The target is a plasmid mobilization protein from Sphingobacterium, or possibly one domain of it.

Target sequence: MKDQLKKNKQTNILIRLTIEEKKMIQHFAKSEGSSTTDYLLSLGLKKVIISNRIEYLNDLRNYNFEISKIGNNINQLAKHVNQARKLKTIDSGSINVFEILMKEYLKNLAQANLFLKKVYSCFSKSI

Starting minibinder: DDDDDDDDDDKKDKKKILSKLRKLFKLAEKLFKKYKKAVQALRKADPSEAAKLIRKALKYAKEFEEVMQEFMEAL

Co-folded model of the target and the binder:
């Protein structure tokens, strides 16, 4: 048992499948770009699959896009106000509009913040 | 030991990524809390104080967006 490559595959597990089960597992593995063995190991050893990571990245991109859209609206309003009134104060009507937009922004930031924490937790558990 | 080195290097790389992601999401959380406090304070502010709070909140939100983008790039 000297020089045993612990990280290399040294043993196997034999499973019995119907023909249909084998075909389905092979199909799913190919659709994710992995071998049947690596696909089964991924499911058995950890909960996070590559497709879930891609889904998390897409969700983060969507949150970032929505946040940028709201931010652009707020910046356009601020430019309009600042251009005409490069003053130390902003009137009450403009403050109300800013408050509404900033509360909408707050909701989107809160969702993104929670999702960042969720993605970190999932990635840390994927070992 | 070459096999162990490959696995140990992968674990070190994952730990480096996790450390960066942890730093980034903690920074995002801090910026979010600062933004939230500024928005909550806006309701009690007079117009001069409100202008300061709006500018400060927009700065925090922009920084949050940048941190989120760095987080995605690190994944």
């Amino acid at each position: 048992m000297k020089d045993q490559l612990k990280k290399n595959k040294q043993t196997n597990i034999l499973i019995r499948l119907t023909i249909e089960e084998k075909k389905m597992i092979q199909h799913f593995a190919k659709s994710e770009g992995s071998s049947t063995t690596d696909y089964l190991l991924s499911l058995g050893l950890k909960k996070v699959i590559i497709s879930n990571r891609i889904e998390y990245l897409n969700d983060l991109r969507n949150y970032n896009f929505e946040i940028s859209k709201i931010g652009n609206n707020i910046n356009q309003l601020a430019k309009h106000v600042n251009q005409a009134r490069k003053l130390k104060t902003i009137d009450s009507g403009s403050i109300n509009v800013f408050e509404i937009l900033m509360k909408e922004y707050l909701k989107n930031l809160a969702q993104a913040n929670l999702f960042l924490k969720k993605v970190y937790s999932c990635f840390s558990k994927s070992i | 030991d070459d096999d162990d080195d490959d696995d140990d290097d992968d674990k070190k790389d994952k730990k480096k990524i996790l450390s960066k992601l942890r730093k980034l999401f903690k920074l995002a959380e801090k910026l979010f809390k600062k933004y939230k406090k500024a928005v909550q304070a806006l309701r009690k502010a007079d117009p001069s104080e409100a202008a300061k709070l709006i500018r400060k909140a927009l700065k925090y939100a922009k920084e949050f967006e940048e941190v989120m983008q760095e987080f995605m790039e690190a994944l």

All structures and binding outcomes described here come from computed models, not measurements.

The first step combines Y35F and P47A. Y35, in the binder's first helix, hydrogen-bonds to the backbone of target M102 and lies against M102, Y105, L106 and L109. P47, in the second helix, touches target I95. Predicted binding is sharply reduced, so the starting design remains the baseline. The variant has no reliable pose. Phenylalanine lacks the hydroxyl for that hydrogen bond, a plausible cause, though losing the proline may also matter.

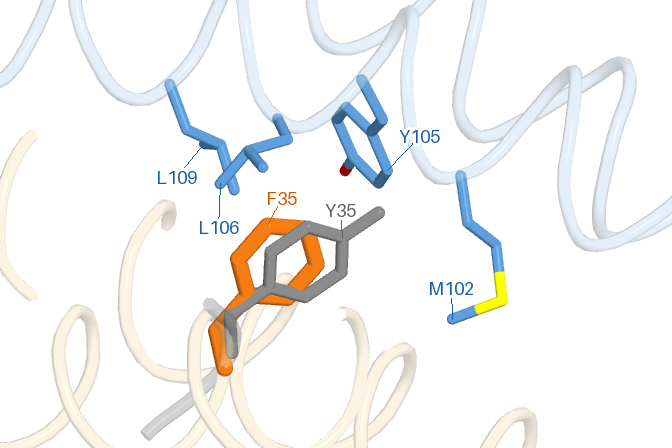
Y35F overlaid on the earlier pose near target M102, Y105, L106 and L109, with the old side chain gray, the new one orange and target residues blue. Each close-up shows one of several predicted models, with close polar atoms joined by dashes; a bond that most other predictions lack is treated as absent in the text.

Step 2 makes L42F in the first helix and A61G in the second. L42 touches only target E99, and A61 rests on target Y105. Computed binding goes up, and both substitutions enter the baseline. F42 spans target I95, F98, E99 and M102, while the G61 backbone hydrogen-bonds to Y105. The ring probably covers this largely nonpolar patch better, and glycine may let Y105 approach more closely; their shares cannot be separated.

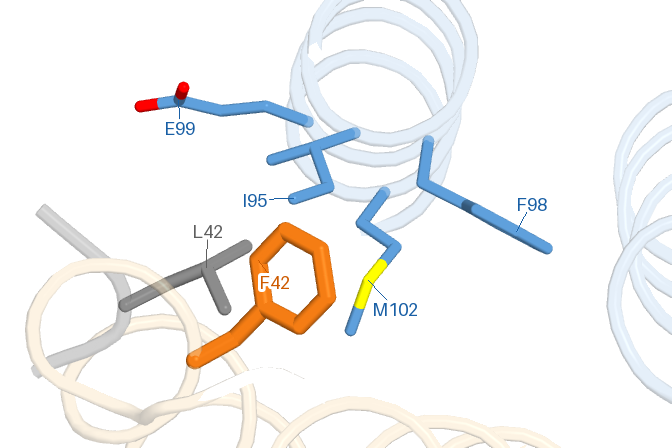
L42F with target I95, F98, E99 and M102.

Step 3 pairs R43E with M68R. Binder R43 forms a salt bridge with target E99 but sits near the like-charged K103. M68, in the second helix, contacts target L60, Y63, N64 and A112. The predicted effect is negative, and the baseline stays. E43 bridges to K103 but now neighbors E99, exchanging one repulsion for another. R68 shifts to target Y63, I67 and L116, where a charge may be poorly accommodated.

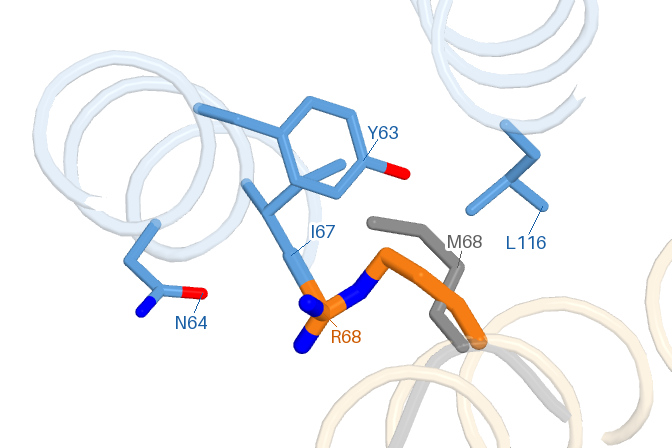
M68R near target Y63, N64, I67 and L116, with the old binder overlaid on the new pose.

In step 4 the substitutions are F32I and L75G. F32, in the first helix, covers target L106, L109, A110 and N113. L75, the binder's C-terminal residue, nestles against target L57, V119 and F123, and its backbone hydrogen-bonds to R53. The pair is predicted to impair binding severely and is dropped. No dependable pose emerges. Both changes remove hydrophobic bulk, and either could be responsible on this evidence.

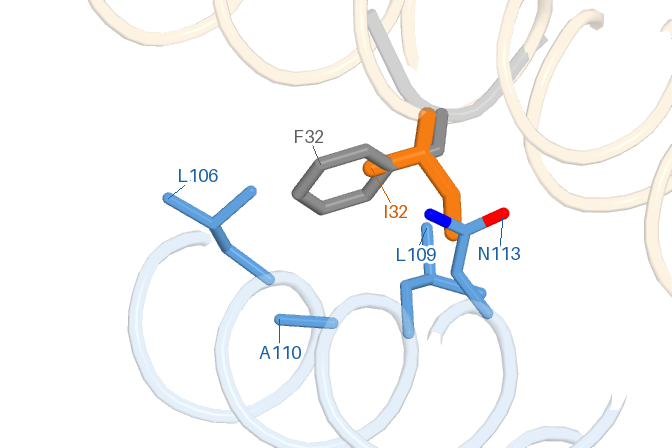
F32I overlaid on the earlier pose beside target L106, L109, A110 and N113.

Step 5 takes F32I with R22K, also in the first helix, where R22 leans on target Y120. Predicted binding is essentially unchanged, and neither is kept. K22 still meets Y120, while I32 retains target L109 and N113 but loses L106 and A110. Since isoleucine is tolerated here, L75G becomes the likelier cause of the step 4 result.

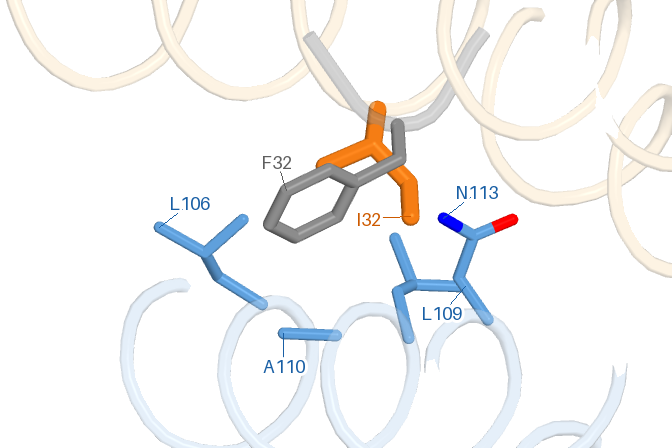
F32I with target L106, L109, A110 and N113.

Step 6 introduces Y35R and R55Q. Y35 makes its hydrogen bond and ring contacts around target M102, whereas R55, in the second helix, has no steady partner. Computed binding falls steeply, leaving the baseline in place. The model finds no trustworthy pose. Y35R is the natural suspect, as it puts a charge among nonpolar side chains. With step 1, this suggests the site needs both ring and hydroxyl.

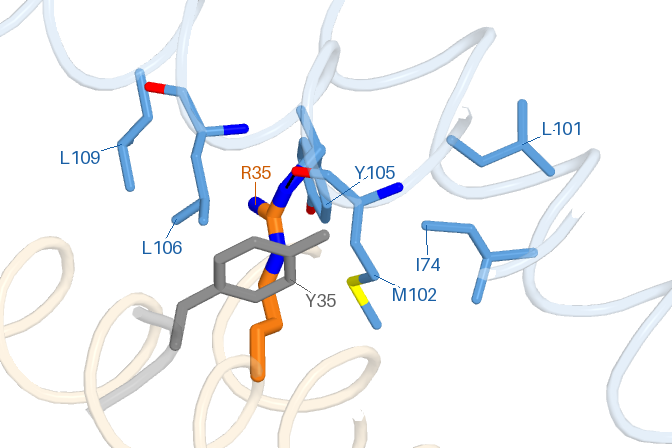
Y35R among target I74, L101, M102, Y105, L106 and L109.

Next come L21F and F42D. Binder L21 sits against target Y120 and F123, and F42 covers the patch around target F98. This step is computed to be strongly unfavorable and is discarded. Without a credible pose, the cause is uncertain: aspartate would strip away hydrophobic contact and bring a negative charge near target E99, while F21 might crowd its aromatic neighbors.

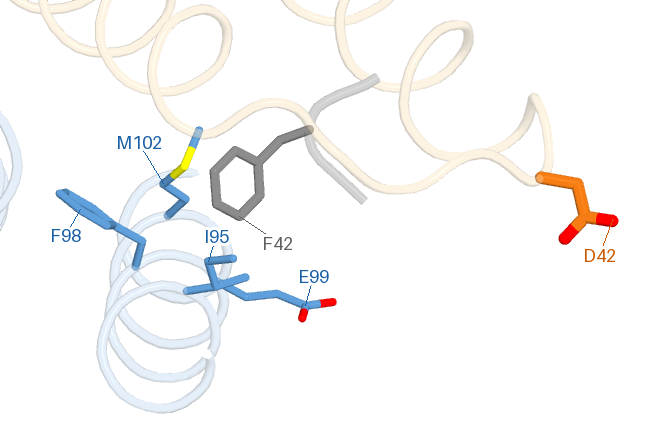
F42D overlaid on the earlier pose near target I95, F98, E99 and M102.

Step 8 combines F32L and M68K, at the binder positions facing target L106 to N113 and target L60, Y63, N64 and A112, respectively. Predicted binding is reduced, so the baseline holds. L32 loses L106, and K68 loses Y63 while gaining a hydrogen bond to N64. I32 also lost L106 without evident cost, so the positive charge at 68, echoing step 3, seems the better explanation, though leucine may contribute.

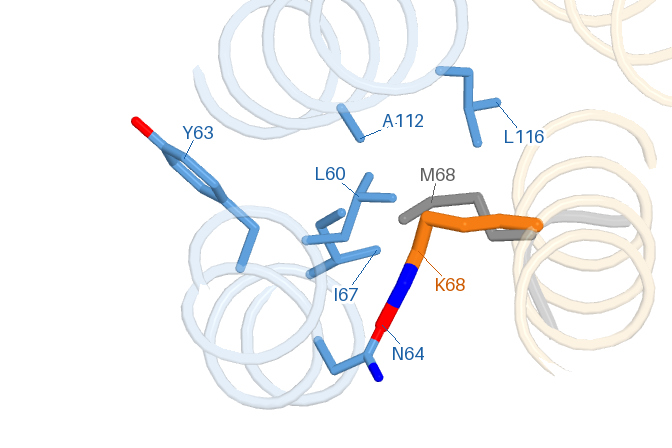
M68K with target L60, Y63, N64, I67, A112 and L116.

Step 9 brings E29R and F64L. Binder E29 has a backbone hydrogen bond with target N113 and a salt bridge with K117; F64, in the second helix, contacts target L109, A112 and N113. The predicted effect is heavily negative, and both are set aside. No pose is well supported. Arginine would turn attraction to K117 into repulsion, and leucine would fill less space than the ring, so both are suspects.

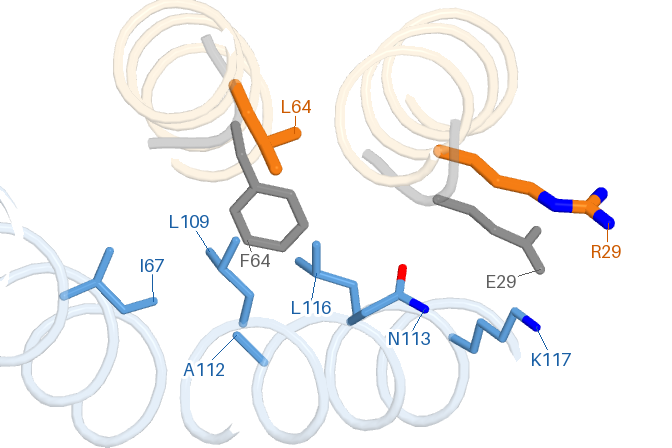
F64L and E29R overlaid on the earlier pose near target I67, L109, A112, N113, L116 and K117.

Step 10 replaces a ring in each helix, with F25L and F71Q. F25 touches target L116, K117 and Y120, and F71 touches target L60, L116 and V119. Computed binding goes down, and the baseline is retained. L25 keeps all its partners, but Q71 keeps only L116. A polar amide probably suits this hydrophobic surface poorly.

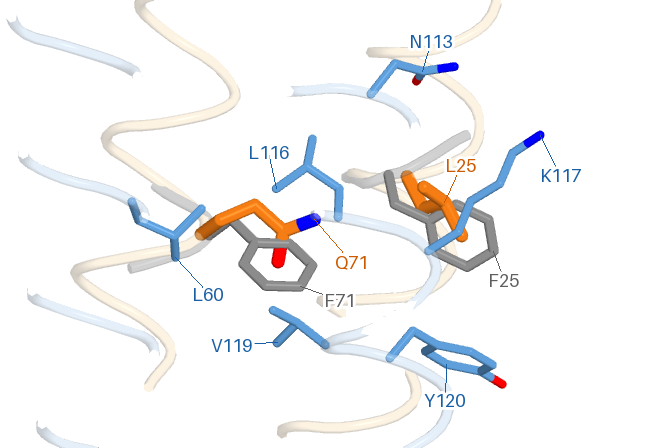
F25L and F71Q with target L60, N113, L116, K117, V119 and Y120.

In step 11, R55H accompanies L75Y. Binder R55 lacks a steady contact, while L75 meets target R53, L57, V119 and F123. Predicted binding stays about level, and the pair is not adopted. H55 remains unengaged; Y75 preserves leucine's contacts and adds packing with target R53 and Y56. The site apparently accepts a larger side chain without rewarding it.

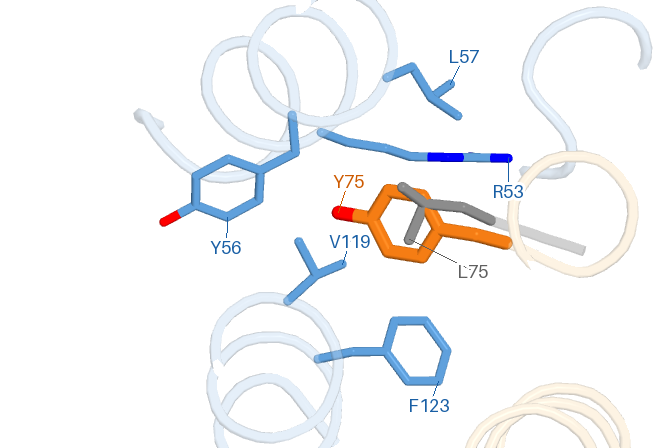
L75Y near target R53, Y56, L57, V119 and F123, with the old binder overlaid on the new pose.

Step 12 makes M68L and M72E in the second helix. M68 lies by target L60, Y63, N64 and A112, and M72 by target L57, L60, R61 and N64. The predicted effect is roughly neutral, so the baseline stands. L68 contacts N64, A112 and L116, consistent with a preference for uncharged residues there. E72 forms a salt bridge with R61, which may offset its lost packing.

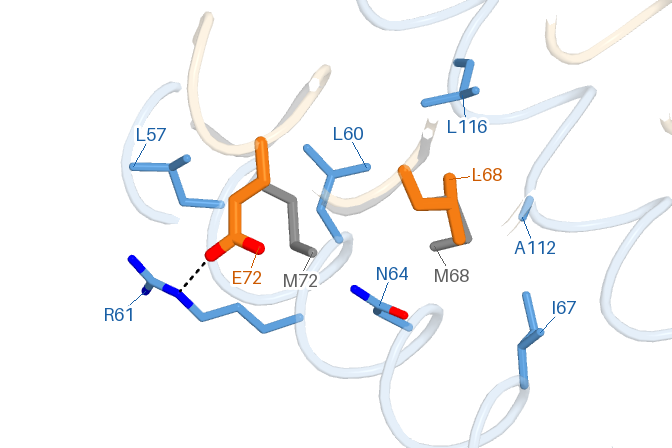
M68L and M72E near target L57, L60, R61, N64, I67, A112 and L116, with the old binder overlaid on the new pose.

Step 13 joins F42M to M72Y. F42 spans target I95, F98, E99 and M102, and M72 lies along target L57 to N64. The combination is predicted to impair binding and is left behind. M42 reaches only M102, whereas Y72 keeps most of methionine's partners and hydrogen-bonds to target R61. Reduced coverage at 42 is the likelier cause.

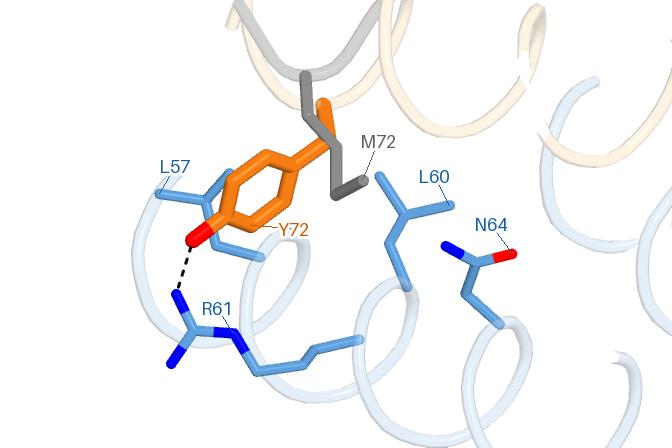
M72Y with target L57, L60, R61 and N64.

Step 14 makes A51L and I54V, a turn apart in the second helix. A51 only grazes target R85 and I90, and I54 touches target F98. Predicted binding is improved, and both join the baseline. L51 reaches target A78, N82 and F98, while V54 contacts F98 and M102. Leucine probably fills space that alanine left empty, perhaps helped by its smaller neighbor.

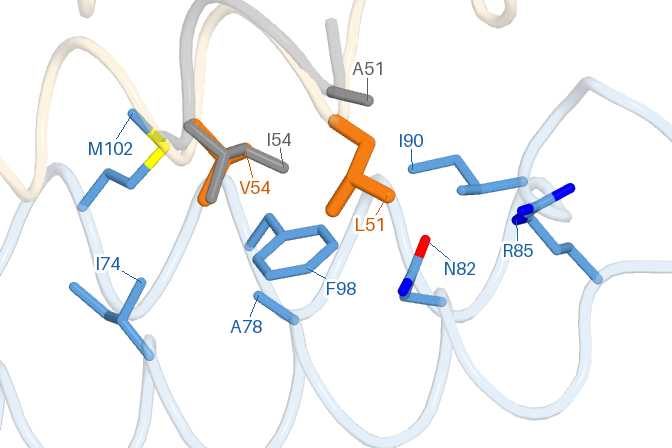
A51L and I54V with target I74, A78, N82, R85, I90, F98 and M102.

Step 15 applies I17T and L18A in the first helix. I17 touches target F123, and L18 touches target Y120, F123, S124 and I127. Computed binding barely moves, and neither is carried forward. Both new residues contact only F123, suggesting that this edge of the interface contributes little.

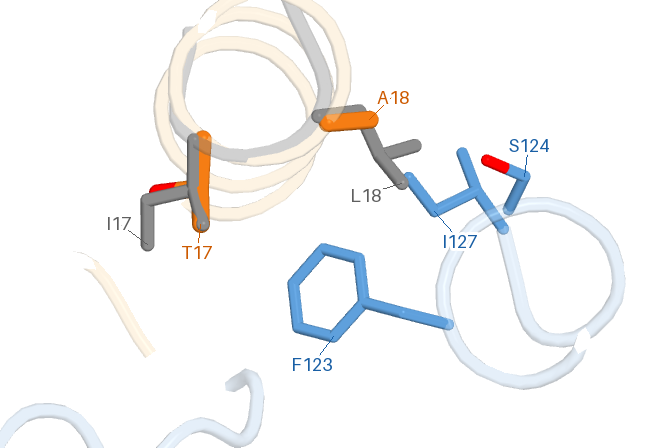
L18A and I17T near target F123, S124 and I127, with the old binder overlaid on the new pose.

Step 16 pairs E29K with F32L. Binder E29 has its backbone hydrogen bond with target N113, and F32 covers target L106, L109, A110 and N113. The pair is computed to be unfavorable, and the baseline is kept. K29 has no steady contact, and L32 holds only L106. A positive charge near target K117 may hurt, as suspected in step 9, but F32L also appears in both of its steps with reduced predicted binding.

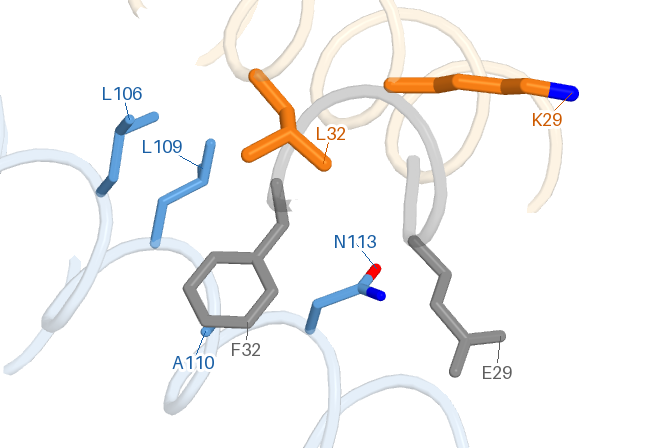
F32L and E29K with target L106, L109, A110 and N113.

The best design overall comes from step 14 and carries L42F, A51L, I54V and A61G. Its modelled interface is confident, and it is predicted to bind far better than the start.

Final sequence: DDDDDDDDDDKKDKKKILSKLRKLFKLAEKLFKKYKKAVQAFRKADPSEALKLVRKALKYGKEFEEVMQEFMEAL

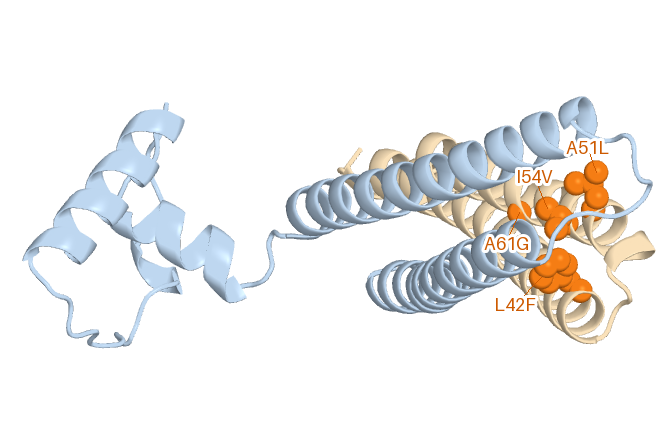
The final complex, with the target pale blue, the binder pale orange and side chains that differ from the start as orange spheres.

Because substitutions came in pairs, preferences at single positions remain inferences. The predictions favor fuller hydrophobic coverage around target F98 and M102, with phenylalanine at binder position 42, leucine at 51 and valine at 54. Near target Y105 and L109, they favor tyrosine at binder 35, phenylalanine at 64 and glycine at 61, with phenylalanine or isoleucine at 32. Toward target L57, L60 and V119, they favor nonpolar binder residues at 68 and 71 and a bulky one at 75. Binder positions 17, 18 and 55 appear forgiving, and 72 accepts glutamate opposite target R61. The predictions argue against positive charge at binder 29 or 68, aspartate or methionine at 42, glutamine at 71, glycine at 75 and replacing Y35.